User: The target is a phosphoribosyltransferase domain-containing protein from an unclassified Pseudonocardia, possibly just one domain of it.

Target sequence: MGAIFGTLQRGAGICEACAGPASAALCDTCAGHRRTFGVERLADHVVPLSYAVKGQQSGHHMHGYKGDRGSSADNLRDVKFLARGAAFLHRNCIIATVGRPWAAVTFVCSATRPGTQHPVSLLGDQVVIYDDPSVLKFQIKTGPSIEVDRRDGPLPDRFVIPDRWTDRVHGKHVLVVDDTWVAGRNSQSVSIALKDAGASEVTVVCVARWLDRYYDGHGALIDSLPDLFDPLLCPVTGGACPS

Starting minibinder: MSRKEELEAEYRRLRAEANKLKDKVWEAKNKTKDPVAGKVLILMYDSLSEGYPLHLEKAVKRIVAENPSLEPVVREYDKLMDDFEDYRRKVRNQ

Backbone model:
Amino acid sequence: MGAIFGTLQRGAGICEACAGPASAALCDTCAGHRRTFGVERLADHVVPLSYAVKGQQSGHHMHGYKGDRGSSADNLRDVKFLARGAAFLHRNCIIATVGRPWAAVTFVCSATRPGTQHPVSLLGDQVVIYDDPSVLKFQIKTGPSIEVDRRDGPLPDRFVIPDRWTDRVHGKHVLVVDDTWVAGRNSQSVSIALKDAGASEVTVVCVARWLDRYYDGHGALIDSLPDLFDPLLCPVTGGACPS
Amino acid sequence: MSRKEELEAEYRRLRAEANKLKDKVWEAKNKTKDPVAGKVLILMYDSLSEGYPLHLEKAVKRIVAENPSLEPVVREYDKLMDDFEDYRRKVRNQ
């Protein structure tokens, strides 16, 4: 079976944002996002908690945790506790990177699912389960561009921050939870919408960064991963937590 | 006895073991002064309370290396985790 999930890596050869393979500080995708939107409109930090590998058990978990089949409940449990464990062990490292705690949390939604019943919402609950109860948990809406082809990258109006929440996010650090980072299109679209609504800092946490041997550099990264997931290794630093 | 009934009985037995072990884990958490070990023990307790033990293999090895008195409770946790993984395998083959 090997490890269900891959231990997140940081450092040389690893994108400083999405933790995908990179020949520079950022992979081509993340560098492209910054060229198109500017650093100030994007997430200030992207923190994948693990790697999921296409064709391995971790990839099957990230595909299967949403389904109705019996194995989907086991997959959901494993993904939930990965998110809870990583948040519990490392939330202070994430906070230290930004310099202040998040005041609000949301998650990447879809057009076809209720927010609180959606599995990504359940992962968001796990990420913040140890947070102060005063932290706002809120739902965003899909926007006019929700149906635009995913291949076109992030869009400023793919998601909408409902007006009732704008005063709660303005000037605040907002946490965005997603399940999987493939190219970051949805989570960066949420980040753009939050920044346009006045959020001061945005952190994206995704349970898994997707790896697929088909893409350049992914095979080498996959082959370099430890056999077993190490939950004590910090997904922000790739080593010890800063404090 | 049907395969489903056998699996249900096995699950109940494993849950009873988990409930018993979680009290030992919480006792160990209250005794430890190592903050990292304390956090790992809380995660062990939470997983034992809500379903299956988490696969924490590297983390539990590290806390035992730094806190040898934790070895008995971590050994019980790892055994139970293996038993739950065997159970999950049987469920997948149904």

All structures and binding changes here are computed predictions, not observations. What does the first step, L43F, do to the binder?

Reply: L43F is strongly disfavored by the calculation. Leu43, in the binder's second helix, nestles against the target's Gly85, Phe88 and Leu89. With phenylalanine there is no reliable bound arrangement, perhaps because the ring is too bulky for that space.

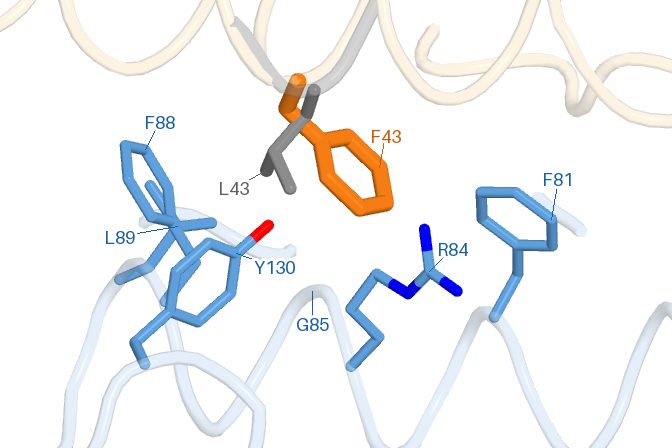
L43F near target Gly85, Phe88 and Leu89, with the old side chain gray, the new one orange and target residues blue. Here and below, any dashes link polar atoms that lie close in one sampled model; a bond that most other predictions lack is treated as absent in the text.

User: What about L43E?

Reply: It scores far below the starting design, and the binder's placement becomes uncertain. Glutamate would bring a charge to the nonpolar patch that leucine covers, which is probably costly.

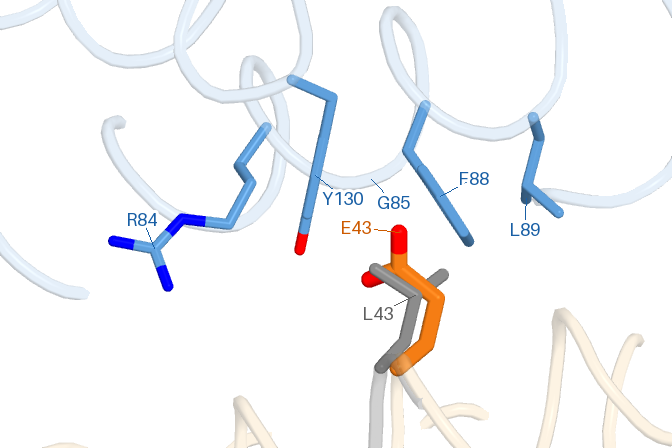
L43E overlaid on the earlier design's pose, near target Gly85, Phe88 and Leu89.

User: How does K39W fare?

Reply: K39W comes out far behind in the prediction. Binder Lys39, a helical turn from Leu43, lies against target Phe88 and Leu89, presumably using its flexible hydrocarbon stem. Tryptophan yields no dependable complex, so a large rigid ring may not substitute for that stem.

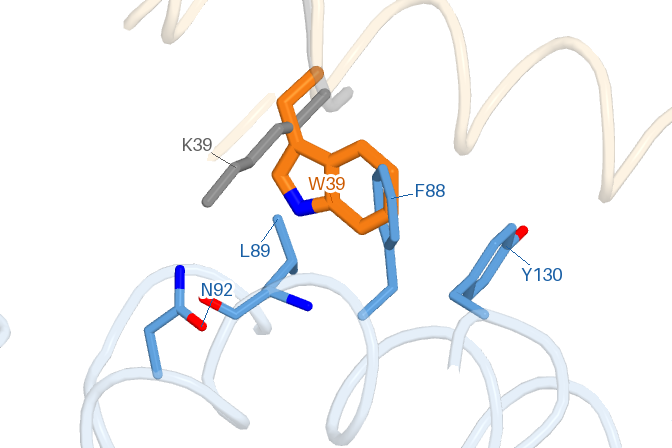
K39W overlaid on the earlier design's pose, near target Phe88, Leu89 and Asn92.

User: And D46E?

Reply: It is predicted to be neutral. Asp46, also in the binder's second helix, forms a salt bridge with target Arg84 and a hydrogen bond to Tyr130. The longer glutamate keeps both, and the starting design remains the current lead.

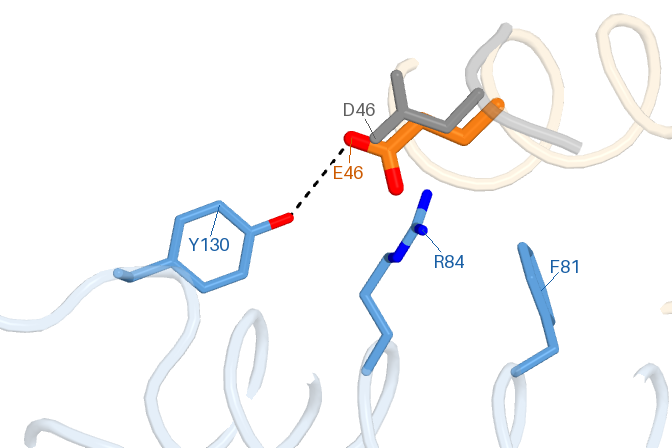
D46E beside target Phe81, Arg84 and Tyr130.

User: What happens with K58L?

Reply: K58L scores about level with the current lead and is not kept. Lysine and leucine at this spot in the binder's third helix both rest against target Leu228 and Asp230, suggesting that the positive charge contributes little.

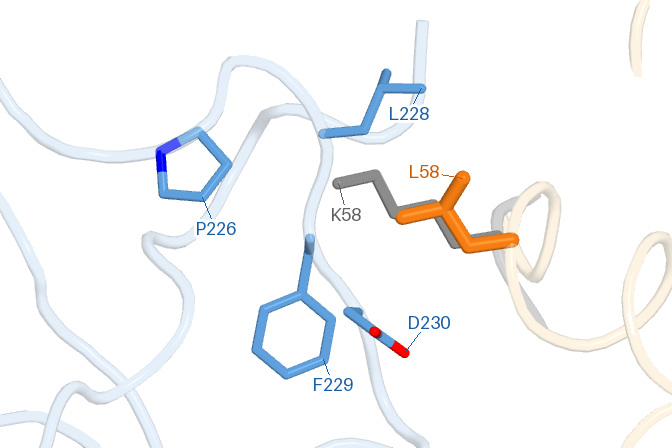
K58L beside target Leu228, Phe229 and Asp230.

User: What does K39S do?

Reply: The calculation strongly disfavors it, and no trustworthy binding position emerges. Serine is probably too short to cover target Phe88 and Leu89 as lysine does. Together with tryptophan, it suggests that shape matters as well as length.

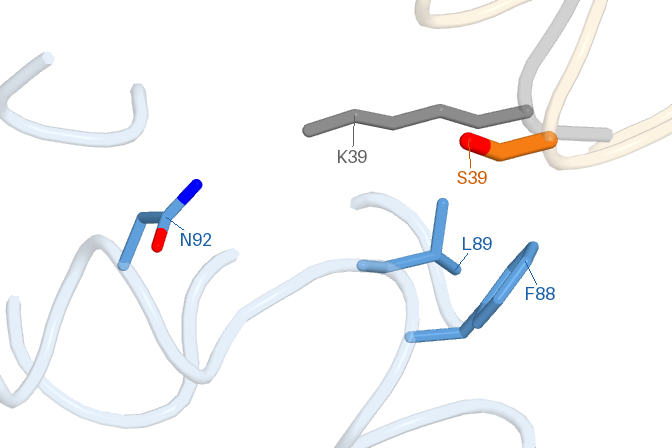
K39S near target Phe88, Leu89 and Asn92.

User: How about H55A?

Reply: H55A comes out ahead in the prediction and becomes the current lead. His55, in the loop between the binder's second and third helices, has no stable target contact, whereas alanine touches target Met1 and Phe229. Binder Tyr52 also gains contact with target Asp78, including a hydrogen bond.

In exchange, binder Glu57 leaves target Leu228, and binder Arg62 loses its salt bridge to target Asp230. The smaller side chain may let the loop settle closer, outweighing those losses.

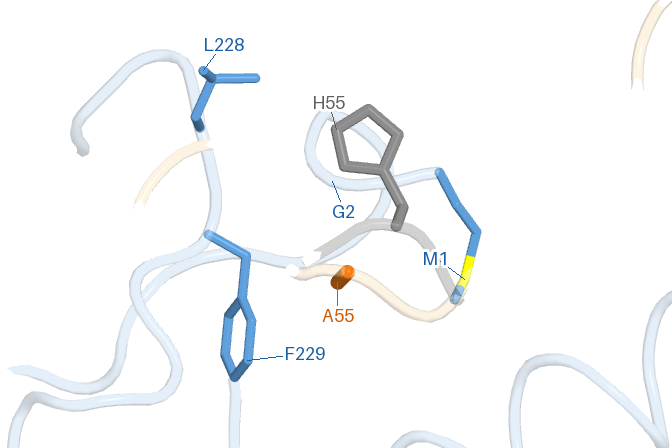
H55A beside target Met1, Gly2 and Phe229.

User: With Ala55 in place, what does I42E do?

Reply: It scores below the current lead. Ile42, in the binder's second helix, leans on target Phe88. Glutamate still reaches that ring, but a charged group is probably a poorer partner for it than a hydrocarbon.

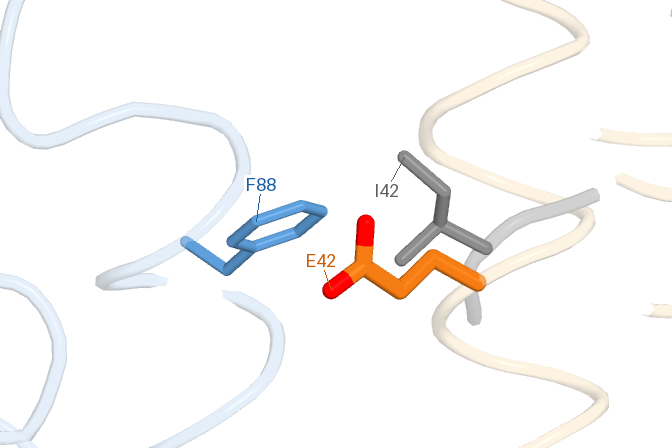
I42E beside target Phe88.

User: And L56A?

Reply: This change is predicted to be strongly deleterious. Binder loop residue Leu56 only grazes target Pro231, while alanine makes fuller contact and the binder shifts on the target. That local contact does not explain the drop; leucine may help hold the loop in shape.

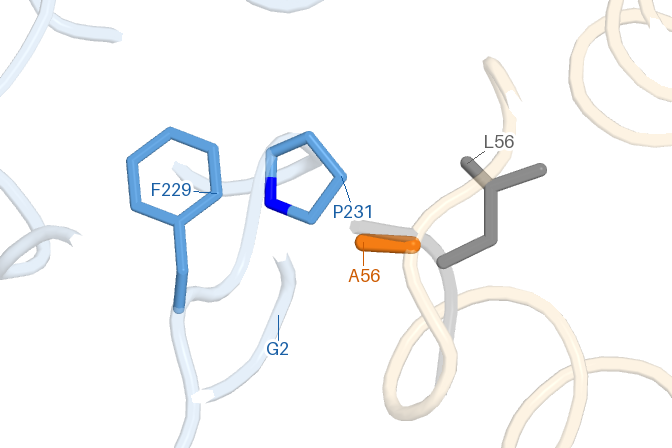
L56A near target Gly2, Phe229 and Pro231.

User: What comes of R62K?

Reply: R62K is favored by the calculation and joins Ala55 in the current lead. Arg62, in the binder's third helix, touches target Leu232. Lysine keeps that contact and restores the salt bridge to target Asp230. This plausibly accounts for the gain, even though binder Arg88 now sits near the like-charged target Arg77.

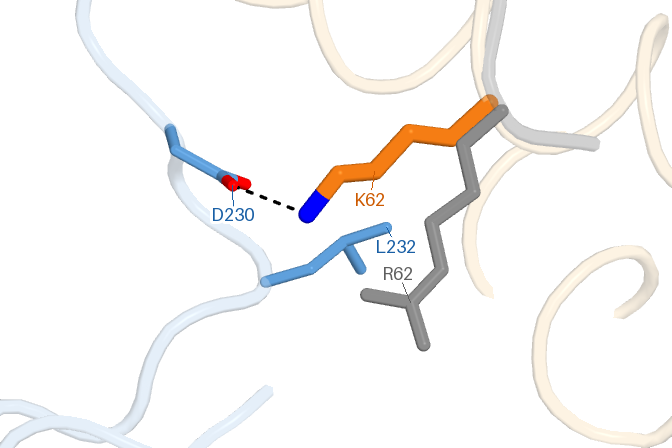
R62K beside target Asp230 and Leu232.

User: What is the prediction for D46P?

Reply: It falls far behind the current lead, with no well-defined complex. By now binder Asp46 only brushes target Arg84 and Tyr130, so lost contacts seem an insufficient explanation. Proline lacks a backbone amide hydrogen and likely disrupts the helix, which glutamate can preserve.

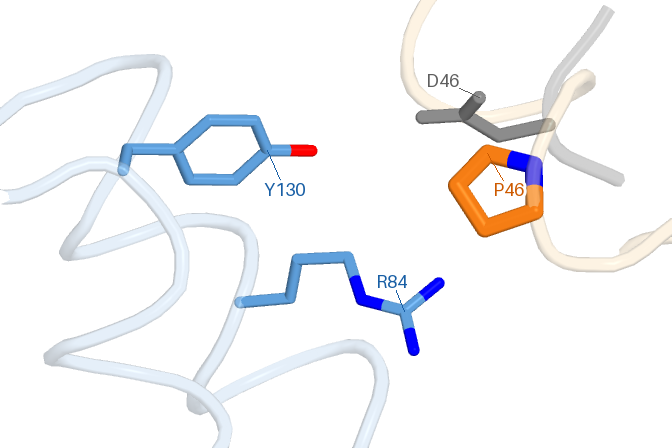
D46P near target Arg84 and Tyr130.

User: How does L43I compare?

Reply: L43I scores far below the current lead and leaves the docking uncertain. Isoleucine matches leucine in size but branches nearer the backbone. Considering phenylalanine and glutamate too, the patch at target Gly85, Phe88 and Leu89 appears to require leucine's particular nonpolar shape.

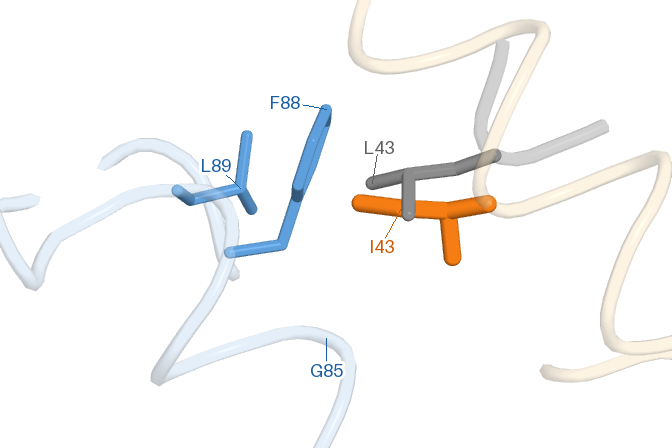
L43I near target Gly85, Phe88 and Leu89.

User: And K39E?

Reply: A large penalty is predicted, again without a reliable placement. Glutamate reverses the charge and shortens the hydrocarbon stretch available to target Phe88 and Leu89. All the replacements tried lose both lysine's slender stem and its positive charge, so either could matter.

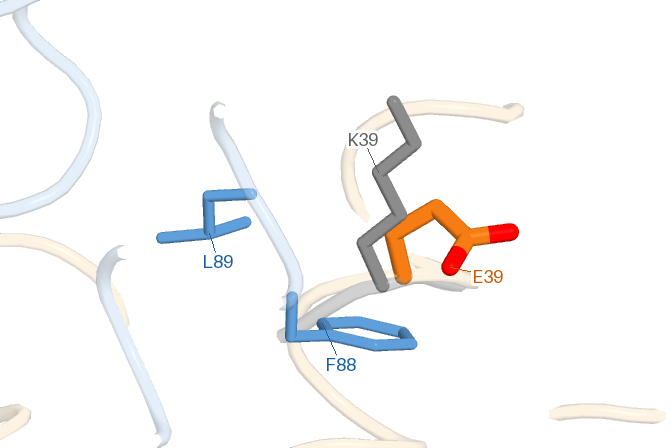
K39E overlaid on the earlier design's pose, near target Phe88 and Leu89.

User: What about R88E?

Reply: R88E is disfavored by the calculation. In the binder's fourth helix, it turns the like-charge encounter with target Arg77 into a salt bridge, but puts a negative charge near target Asp74. Binder Asp46 regains its salt bridge to target Arg84, while binder Val40 loses target Leu232 and binder Tyr52 loses its contact and hydrogen bond with target Asp78. The new repulsion and these losses seem to outweigh the gains.

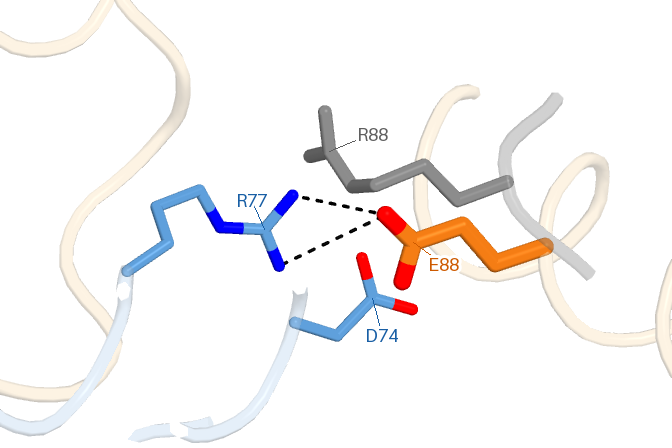
R88E beside target Asp74 and Arg77.

User: What does Y52W do?

Reply: Y52W is predicted to be beneficial and is kept. Binder loop residue Tyr52 lies against target Arg77, Asp78 and Phe81. Tryptophan retains the contacts with Arg77 and Phe81 and the hydrogen bond to Asp78, and extends to Asp74.

Binder Glu50 also gains a backbone hydrogen bond with target Arg77, and binder Arg88 trades its closeness to Arg77 for a salt bridge with Asp78. The broader ring and better charge pairing may both help.

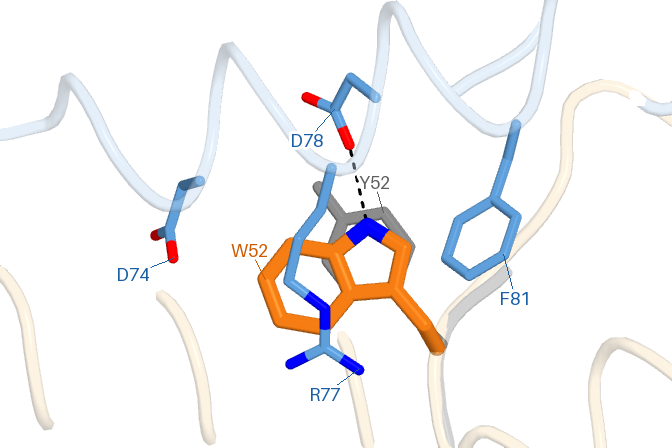
Y52W among target Asp74, Arg77, Asp78 and Phe81.

User: Which design is best overall, and what does this target want?

Reply: The best combines H55A, R62K and Y52W. It scores far above the start, with a confidently predicted interface.

Final sequence: MSRKEELEAEYRRLRAEANKLKDKVWEAKNKTKDPVAGKVLILMYDSLSEGWPLALEKAVKKIVAENPSLEPVVREYDKLMDDFEDYRRKVRNQ

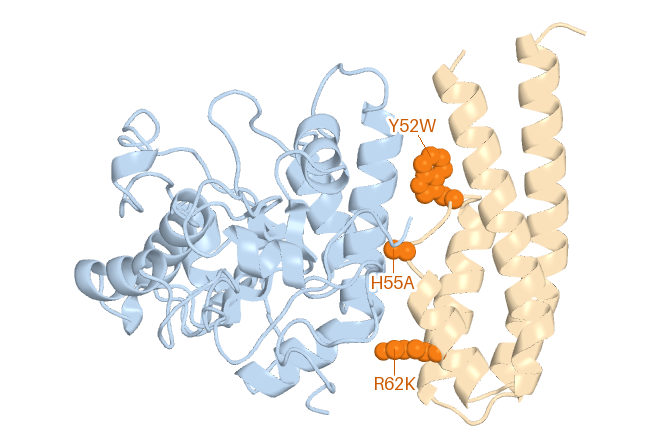
The final complex, with the target pale blue, the binder pale orange and side chains that differ from the start as orange spheres.

Against target Phe88 and Leu89, the predictions favor keeping binder Lys39 and Leu43, with a nonpolar Ile42 alongside. In the binder's loop, they favor tryptophan at 52 against target Asp74, Arg77 and Phe81, a small alanine at 55 beside target Met1, and leucine at 56. Lysine is preferred at binder position 62, pairing with target Asp230 while touching Leu232, and arginine over glutamate at 88, near target Asp74 and Asp78.

Untested binder residues also carry the interface: Val36, Val40 and Ala59 meet target Leu232, Leu54 meets Phe81, and Glu50 and Arg92 form salt bridges with Arg84 and Asp74, respectively. In the starting design, position 46 accepts either acidic residue and 58 tolerates leucine.

The predictions argue against acidic side chains at binder positions 39, 42, 43 and 88, proline at 46, trimming Leu56, and reshaping the side chains at 39 and 43, even by a change as modest as leucine to isoleucine.